How does a binder cover a site that is both charged and greasy? On this target, a bacterial DUF3368 domain-containing protein, lysines and arginines lie among leucines and aromatic rings. Charged groups need water or a polar partner, while hydrophobic ones favor burial, and our binder, a nanobody, has to accommodate both.

All structures and binding outcomes here are computer predictions, not measurements.

Target sequence: MNRRWVVNTSPLILLSKIGYLHLLTDLCAELVIPKGVIDELFFHKEEQLRWELFLSSKKVISLKDHLQIHSGIAGWDLGKGESEVITFAVEHPGYDVILDDLQARKCAHTFNLYVRGTVGIILTAKKKKLVVEASPLIKLLIESGLRFDINWITQALELVNERFEIRKTE

Starting nanobody: QVQLVESGGGLVQAGGSLRLSCVVSGSVSDLYDIGWYRQAPGKQRELVAAIILGTDTDYVDSVKGRFTISKDNAKKTVYLQMNSLKPEDTADYFCNLQNDLPEPINVWGQGTQVTVSS

Here is the predicted structure of the unmutated complex.
């Protein structure tokens, strides 16, 4: 675990909903959470204790102040959390950006940043034997609000020797 | 190991056309993001056109309607069709391939020069 990550709200929320939030600290050496993302997490108070416990982890660095958004990013009309994630990585070489949104991914690519999505985290966890099967977790992500293309997900699971099968009707 | 090789650059008069090719070699799935970037002398590298998540295309405003990015999976080649070229399009053009599944990769080609004379 020699990678350093800066993470957006969506992967945090999705992994928390499926009970696998710990993957974010298991798979990297350092996890940065920008102030804009922290604000978004605490907007919904249902899981406040869980967020407080997670943020107290030794690997987690919670930024106390909002970043001044890089001018090249501001024009992308992204959310505050996404803009701060990408700005942080532009200003601090060596961080992968952890985010799911298509527009945010396009923006990060223009800055030559390494991007990981929530699905990619699950596949990496399978490859590192932190989880037994990726498919059940991907199904839980979809049920928790992950937007997906079924052909894309099927090909992604084939990368770890799994099939994504449509459940038969009950 | 993934490698990208660009070709198709050259000297062309304003109003002319060029087609750039980026050949992808090595063991990589078709799930990658791929784009064309350009860098003029003294300028920062900028995105010109991209295919994201295999299907979604995007273009910088200055080339919309003039440039078209396309992909031929059978030939493992990505194209940039450049029409109505302007002197402002003069730059080194690079292709870039990125993928996060299951491990992130980020590969650049060596570039191909496009020079548009007035």
């Amino acid at each position: 675990m020699n990678r350093r990550w800066v993470v957006n709200t969506s992967p945090l929320i999705l992994l928390s909903k499926i009970g696998y939030l710990h993957l974010l600290t298991d798979l990297c050496a350092e996890l940065v959470i920008p102030k804009g993302v922290i604000d978004e997490l605490f907007f919904h108070k249902e899981e406040q204790l869980r967020w407080e416990l997670f943020l107290s982890s030794k690997k987690v660095i919670s930024l106390k102040d909002h970043l001044q958004i890089h001018s090249g990013i501001a024009g992308w009309d992204l959310g505050k959390g996404e803009s701060e994630v990408i700005t942080f990585a532009v200003e601090h070489p060596g961080y992968d950006v952890i985010l799911d949104d298509l527009q945010a991914r396009k923006c990060a690519h223009t800055f030559n940043l390494y991007v990981r999505g929530t699905v990619g985290i699950i596949l990496t966890a399978k490859k590192k034997k932190l989880v037994v099967e990726a498919s059940p977790l991907i199904k839980l992500l979809i049920e928790s609000g992950l937007r997906f293309d079924i052909n894309w997900i099927t090909q992604a699971l084939e990368l770890v020797n799994e099939r994504f099968e449509i459940r038969k009707t009950e | 190991q993934v490698q990208l090789v660009e070709s198709g650059g050259g000297l062309v008069q304003a109003g002319g056309s060029l087609r750039l090719s980026c050949v992808v070699s090595g063991s990589v799935s078709d799930l990658y993001d791929i784009g064309w970037y350009r860098q003029a002398p003294g300028k920062q590298r900028e995105l010109v056109a991209a295919i994201i998540l295999g299907t979604d295309t995007d273009y910088v405003d200055s080339v919309k309607g003039r440039f078209t990015i396309s992909k031929d999976n059978a030939k493992k080649t990505v194209y940039l069709q450049m029409n109505s070229l302007k002197p402002e399009d003069t730059a080194d053009y690079f292709c870039n391939l990125q993928n996060d599944l299951p491990e992130p990769i980020n590969v650049w080609g060596q570039g191909t020069q496009v020079t548009v004379s007035s």

Residues are numbered sequentially along each chain, not by an antibody scheme. Every swap is in the nanobody, usually in its binding loops, CDR1 to CDR3. Each variant is made from, and compared with, the best design so far.

## Variant 1: position 100

Q: What happens if we swap aspartate 100 to asparagine in CDR3?

A: The swap is predicted to be tolerated, with no real change. Asp100's salt bridge to target Arg105 and hydrogen bond to the Gly117 backbone give way to packing on Val115 and Arg116. A new salt bridge from binder Asp56 to target Lys106 may compensate. We keep the starting design.

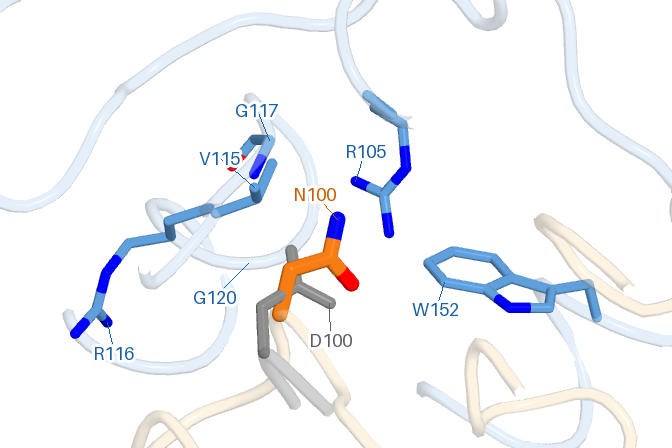
Aspartate 100 (old, gray) to asparagine (new, orange), with target residues including Arg105, Val115 and Arg116 in blue. Only one of the repeated predictions is pictured each time, with dashes for its possible hydrogen bonds; some don't hold up in repeat predictions, and the text doesn't count them.

## Variant 2: position 33

Q: How does aspartate 33 to glutamine fare in CDR1?

A: It is predicted to be damaging. Asp33 forms a salt bridge with target Arg105 and a hydrogen bond with His109. The longer, neutral glutamine cannot supply that charge pairing, though the variant's placement is too uncertain to confirm the cause. Asp33 stays.

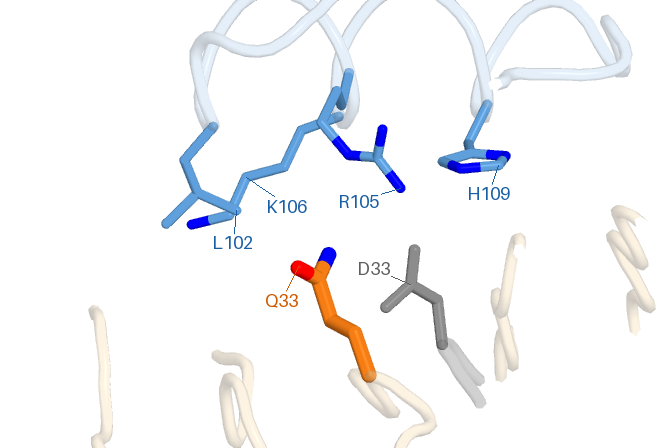
Aspartate 33 to glutamine, with target Arg105 and His109.

## Variant 3: position 56

Q: What about aspartate 56 to asparagine in CDR2?

A: This swap is predicted to be highly advantageous. Both side chains rest on target Leu102, and a neutral amide probably costs less to bury there than a charge. Nearby, binder Leu53 gains target Phe148, and the backbone of binder Thr57 hydrogen bonds to target Lys106. This becomes the best design so far.

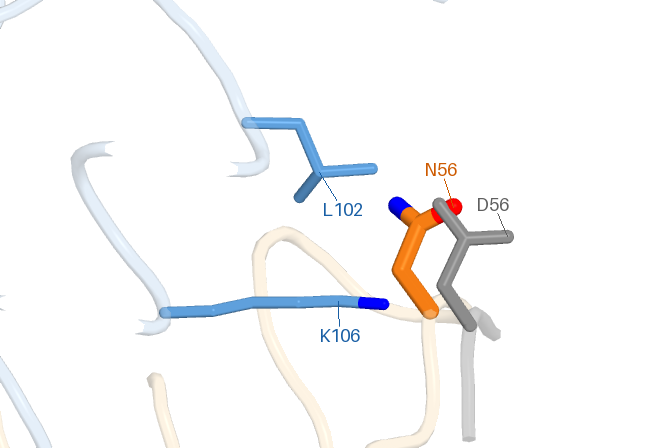
Aspartate 56 to asparagine, with target Leu102 and Lys106.

## Variant 4: position 53

Q: What follows from leucine 53 to isoleucine in CDR2?

A: Severe damage is predicted. Leu53 lies against target Arg105, Phe148 and Trp152; isoleucine keeps only Trp152 of these and adds Leu102. Binder Thr57 also loses its hydrogen bond. The two isomers branch at different points, so shape seems to matter. We keep leucine.

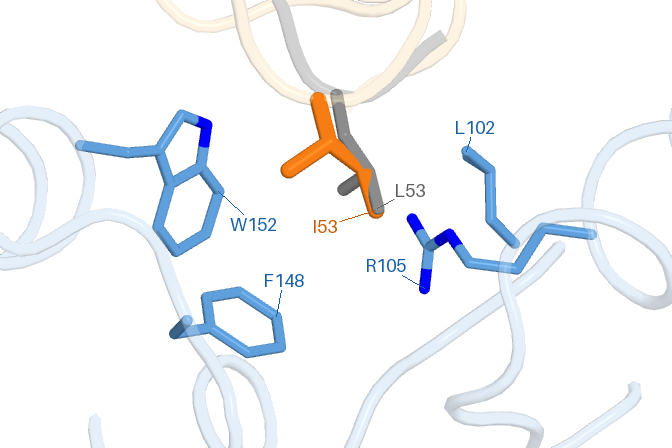
Leucine 53 to isoleucine, with target Leu102, Arg105, Phe148 and Trp152.

## Variant 5: position 31

Q: In CDR1, what does leucine 31 to glutamine do?

A: It is predicted to be very damaging. Leu31 covers target Trp152, Gln155, Ala156 and Leu159, whereas glutamine meets only Gln155. Its new hydrogen bond there apparently cannot repay the lost hydrophobic burial. Leu31 remains.

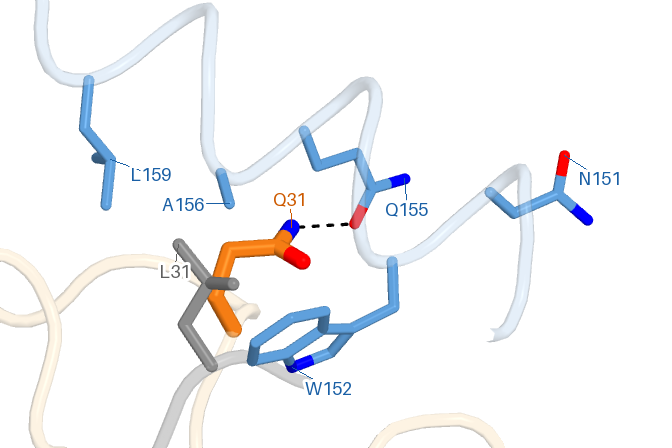
Leucine 31 to glutamine, with target Trp152, Gln155, Ala156 and Leu159.

## Variant 6: position 58

Q: How does aspartate 58 to tyrosine fare in CDR2?

A: The prediction is advantageous. Asp58 only leans on target Lys106, without a salt bridge, while tyrosine spans Trp76, Lys106 and Thr110. A ring can lie along lysine's carbon chain and still reach its neighbors, which may explain the gain. Tyr58 joins Asn56 in the best design so far.

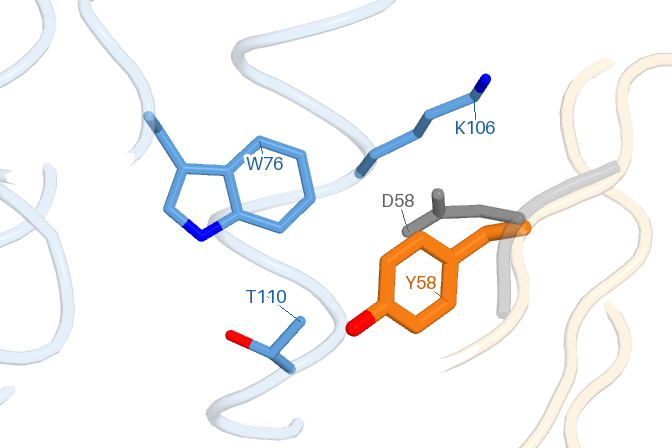
Aspartate 58 to tyrosine, with target Trp76, Lys106 and Thr110.

## Variant 7: position 106

Q: And asparagine 106 to tyrosine, in CDR3?

A: This is predicted to be tolerated, without benefit. Tyrosine keeps the contact with target Tyr114 and adds a hydrogen bond to Asn112. However, binder Pro104 leaves target Tyr114 and Arg116, so gains and losses may cancel. We do not adopt it.

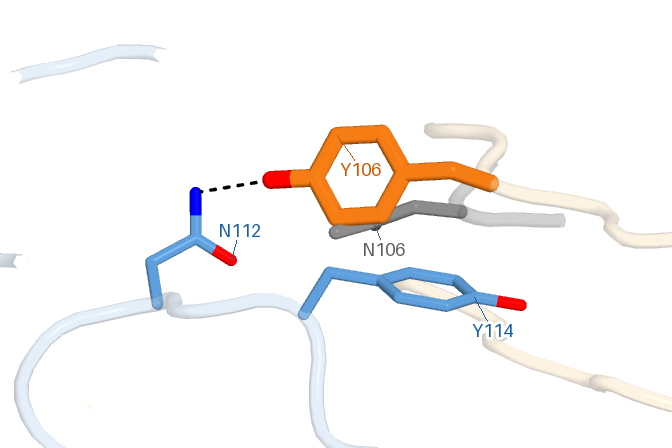
Asparagine 106 to tyrosine, with target Asn112 and Tyr114.

## Variant 8: positions 30 and 54

Q: What if aspartate 30 to serine in CDR1 comes with glycine 54 to serine in CDR2?

A: Together they are predicted to be advantageous. Asp30's backbone hydrogen bond to target Trp152 disappears, and Ser30 merely grazes Gln155. Position 54 brushes target Trp152 before and after. These contacts do not explain the gain, and neither swap can be credited alone. Both enter the best design so far.

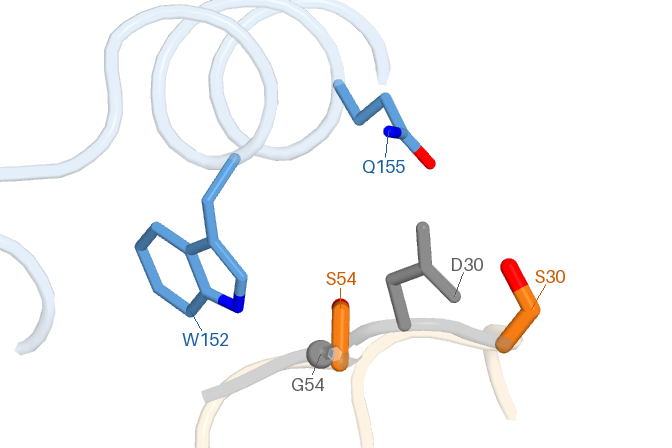
Aspartate 30 to serine and glycine 54 to serine, with target Trp152 and Gln155 and the old binder overlaid on the new pose.

## Variant 9: position 31

Q: What does leucine 31 to tyrosine do in CDR1?

A: Heavy damage is predicted. Leu31 now sits on target Gln155, Ala156 and Leu159; tyrosine retains only Leu159 and picks up Trp152. Binder Leu53 also loses target Phe148, suggesting that the larger ring disturbs neighboring packing. We keep leucine.

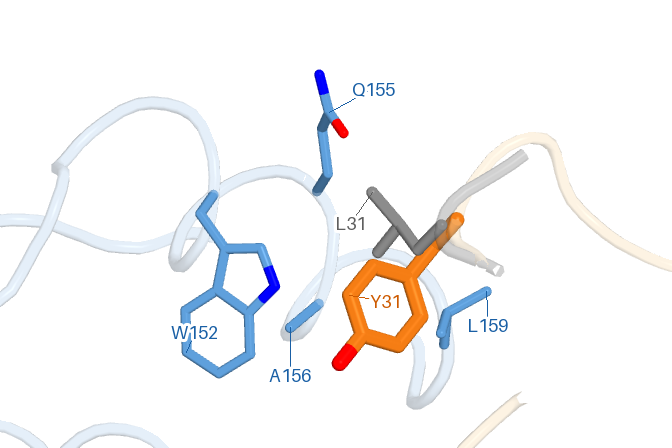
Leucine 31 to tyrosine, with target Trp152, Gln155, Ala156 and Leu159.

## Variant 10: positions 31 and 101

Q: What if leucine 31 to tyrosine is paired with leucine 101 to valine in CDR3?

A: The pair is predicted to be damaging, though less so than Tyr31 alone. Tyrosine now keeps all of Leu31's partners and adds target Trp152, while Val101 extends from target Leu123 to Lys127 and Leu159. Valine may make room for the ring, but binder Leu53 still loses target Phe148, and binder Asp100 loses its current salt bridge to target Arg116. Neither swap is kept.

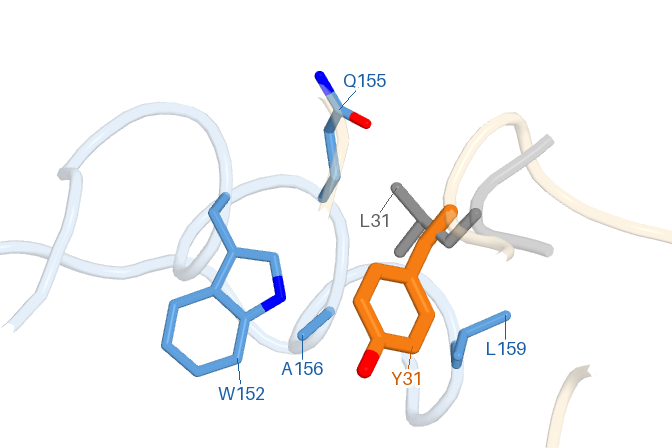
Leucine 31 to tyrosine in the paired variant, with target Trp152, Gln155, Ala156 and Leu159.

## Variant 11: position 31

Q: And leucine 31 to valine?

A: This is predicted to be damaging. The shorter side chain touches target Trp152, Gln155 and Ala156 but misses Leu159, and binder Asp100 loses its bridge to target Arg116. With glutamine and tyrosine also falling short, the site seems to suit leucine's particular size and greasiness. Leu31 stays.

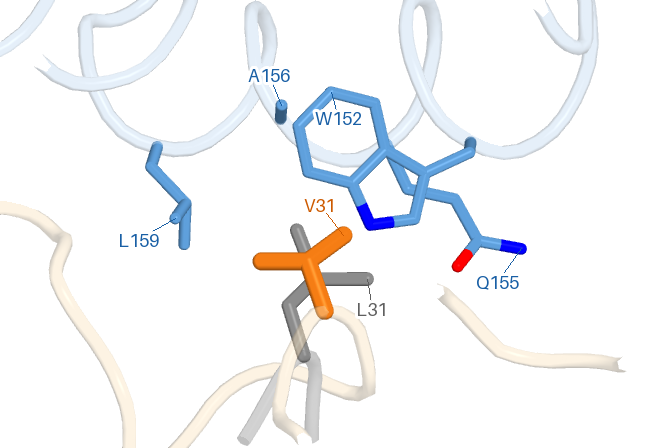
Leucine 31 to valine, with target Trp152, Gln155, Ala156 and Leu159.

## Variant 12: positions 98 and 105

Q: In CDR3, how do glutamine 98 to tyrosine and isoleucine 105 to leucine fare together?

A: They are predicted to be highly damaging. Gln98 hydrogen bonds to the target backbone at Leu113 and Val115; tyrosine packs more widely but keeps only the Val115 bond. Leu105 loses isoleucine's faint touch on target Tyr114. Binder Asn99 and Asp100 also lose polar links to target Tyr114 and Arg116, respectively. A disrupted network is a plausible cause, but either swap could be responsible. We discard both.

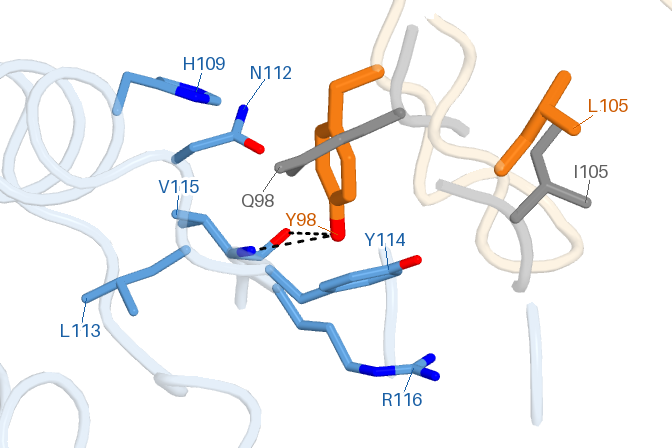
Glutamine 98 to tyrosine and isoleucine 105 to leucine, with target Leu113, Tyr114, Val115 and Arg116.

## Variant 13: position 53

Q: What comes of leucine 53 to phenylalanine in CDR2?

A: The prediction is damaging. The ring keeps target Arg105 and Trp152 and adds Leu102, but gives up Phe148. Extra bulk does not appear to reproduce leucine's fit, so Leu53 stays.

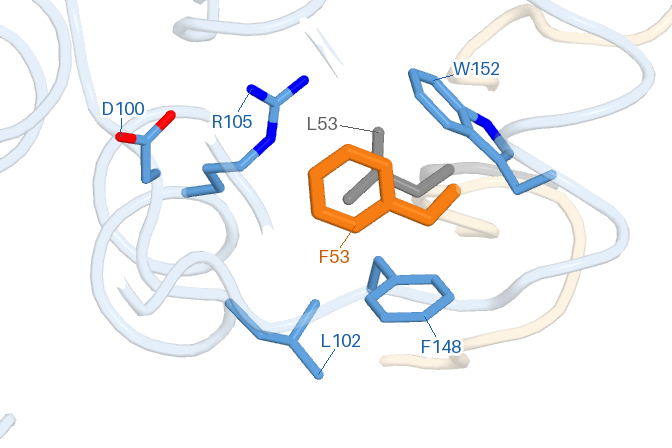
Leucine 53 to phenylalanine, with target Leu102, Arg105, Phe148 and Trp152.

## Variant 14: position 53

Q: And leucine 53 to valine?

A: Valine is predicted to be damaging too. It holds target Arg105 and Trp152 but falls short of Phe148. Every replacement tried here loses that contact, suggesting that reaching Phe148 is part of leucine's advantage. We keep leucine.

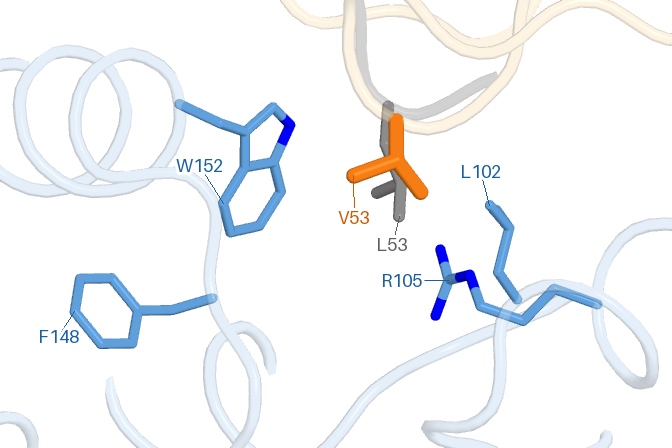
Leucine 53 to valine, with target Arg105, Phe148 and Trp152.

## Variant 15: positions 52 and 58

Q: What happens in CDR2 with isoleucine 52 to valine plus tyrosine 58 to glutamate?

A: This combination is predicted to be severely damaging. Ile52 presses on target Lys106 and His109, whereas valine only skims Leu102 and Lys106. Glu58 makes a salt bridge with target Lys106 but abandons Trp76 and Thr110. Lost packing probably outweighs the charge pair, though we cannot divide the blame. Neither swap is kept.

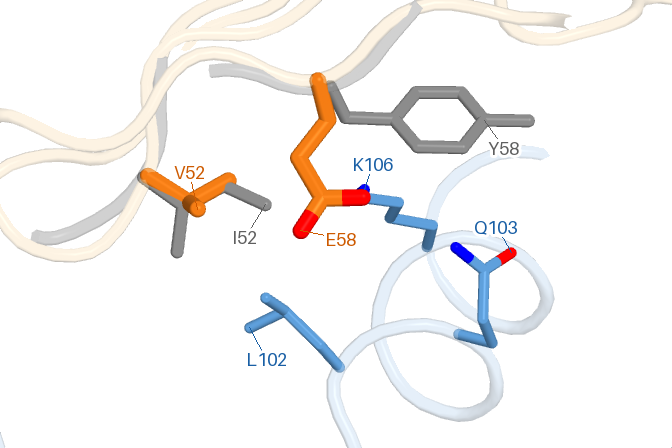
Isoleucine 52 to valine and tyrosine 58 to glutamate, with target Leu102 and Lys106 and the old binder overlaid on the new pose.

## Variant 16: position 54

Q: How about serine 54 to glutamate in CDR2?

A: It is predicted to be tolerated, leaving things about level. Glutamate rests on target Trp152, which serine only brushes, but makes no salt bridge. This position may be peripheral enough to accept either. Ser54 stays.

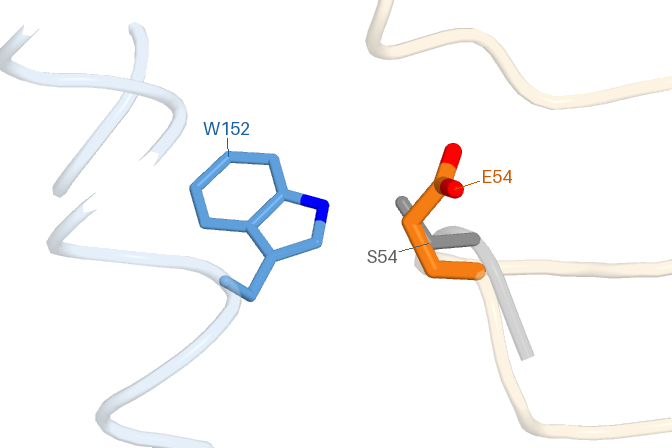
Serine 54 to glutamate, with target Trp152.

## Variant 17: position 96

Q: What does asparagine 96 to aspartate do in CDR3?

A: The swap is predicted to be very damaging. Both residues scarcely touch target Asn112, so direct contacts do not explain it. An unpaired charge may be costly here, and binder Leu53 again loses target Phe148. We keep Asn96.

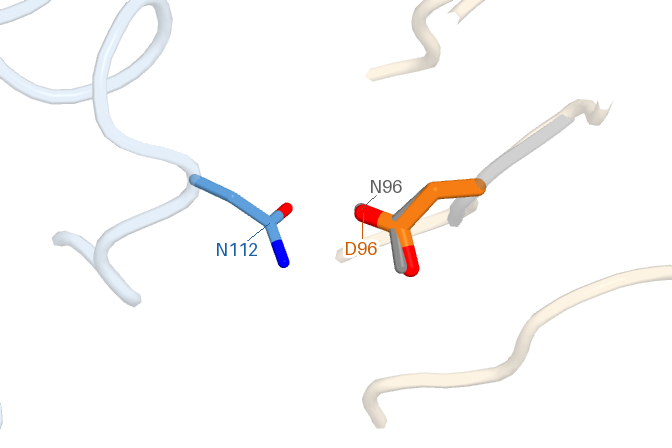
Asparagine 96 to aspartate, with target Asn112.

## Variant 18: position 102

Q: What follows from proline 102 to alanine in CDR3?

A: The change is predicted to be tolerated, with no net gain. Proline grazes target Lys127; alanine packs against Leu123 and Lys127, and its backbone hydrogen bonds to Thr124. Binder Tyr37 loses a hydrogen bond to target Asn112, perhaps offsetting this. Pro102 stays.

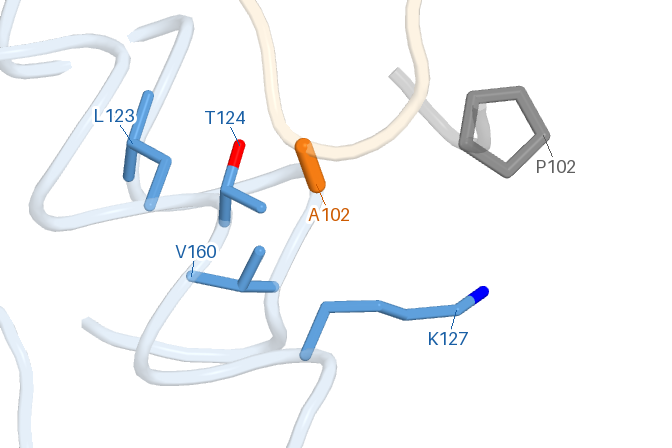
Proline 102 to alanine, with target Leu123, Thr124 and Lys127 and the old binder overlaid on the new pose.

## The resulting design

The best design overall is variant 8, carrying Ser30, Ser54, Asn56 and Tyr58. It is predicted to bind far better than the starting nanobody, with a confidently modelled interface.

Final nanobody: QVQLVESGGGLVQAGGSLRLSCVVSGSVSSLYDIGWYRQAPGKQRELVAAIILSTNTYYVDSVKGRFTISKDNAKKTVYLQMNSLKPEDTADYFCNLQNDLPEPINVWGQGTQVTVSS

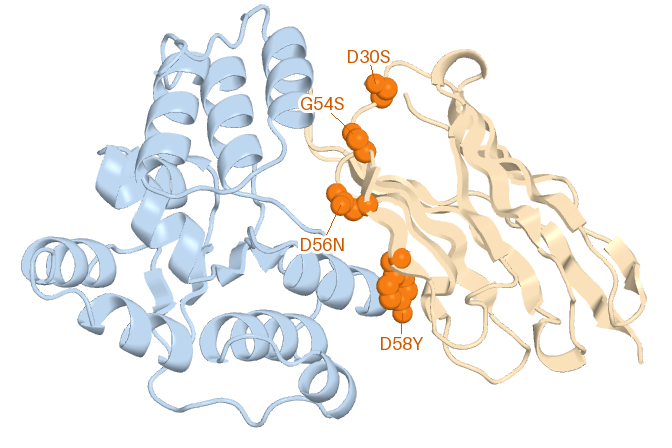
The whole final complex, with the target pale blue, the binder pale orange and the changed side chains as orange spheres.

## What this target wants

The predictions favor closely fitted hydrophobic side chains: leucine at binder position 31 against target Gln155, Ala156 and Leu159, and leucine at 53 against target Arg105, Phe148 and Trp152. They also favor a neutral amide at 56 beside target Leu102, and tyrosine at 58 across target Trp76, Lys106 and Thr110.

Among polar contacts, they favor keeping binder Asp33 paired with target Arg105 and His109. Binder Gln98 and Ile52 look worth preserving, although each was changed only in a pair. Positions 54, 100, 102 and 106 each accept a substitute with little predicted effect.

The predictions argue against reshaping either key leucine, and against aspartate at 56, 58 or 96. Although the site carries positive charges, the modelled gains all come in variants that remove an aspartate, and a new salt bridge or hydrogen bond is no guarantee of improvement when packing is lost.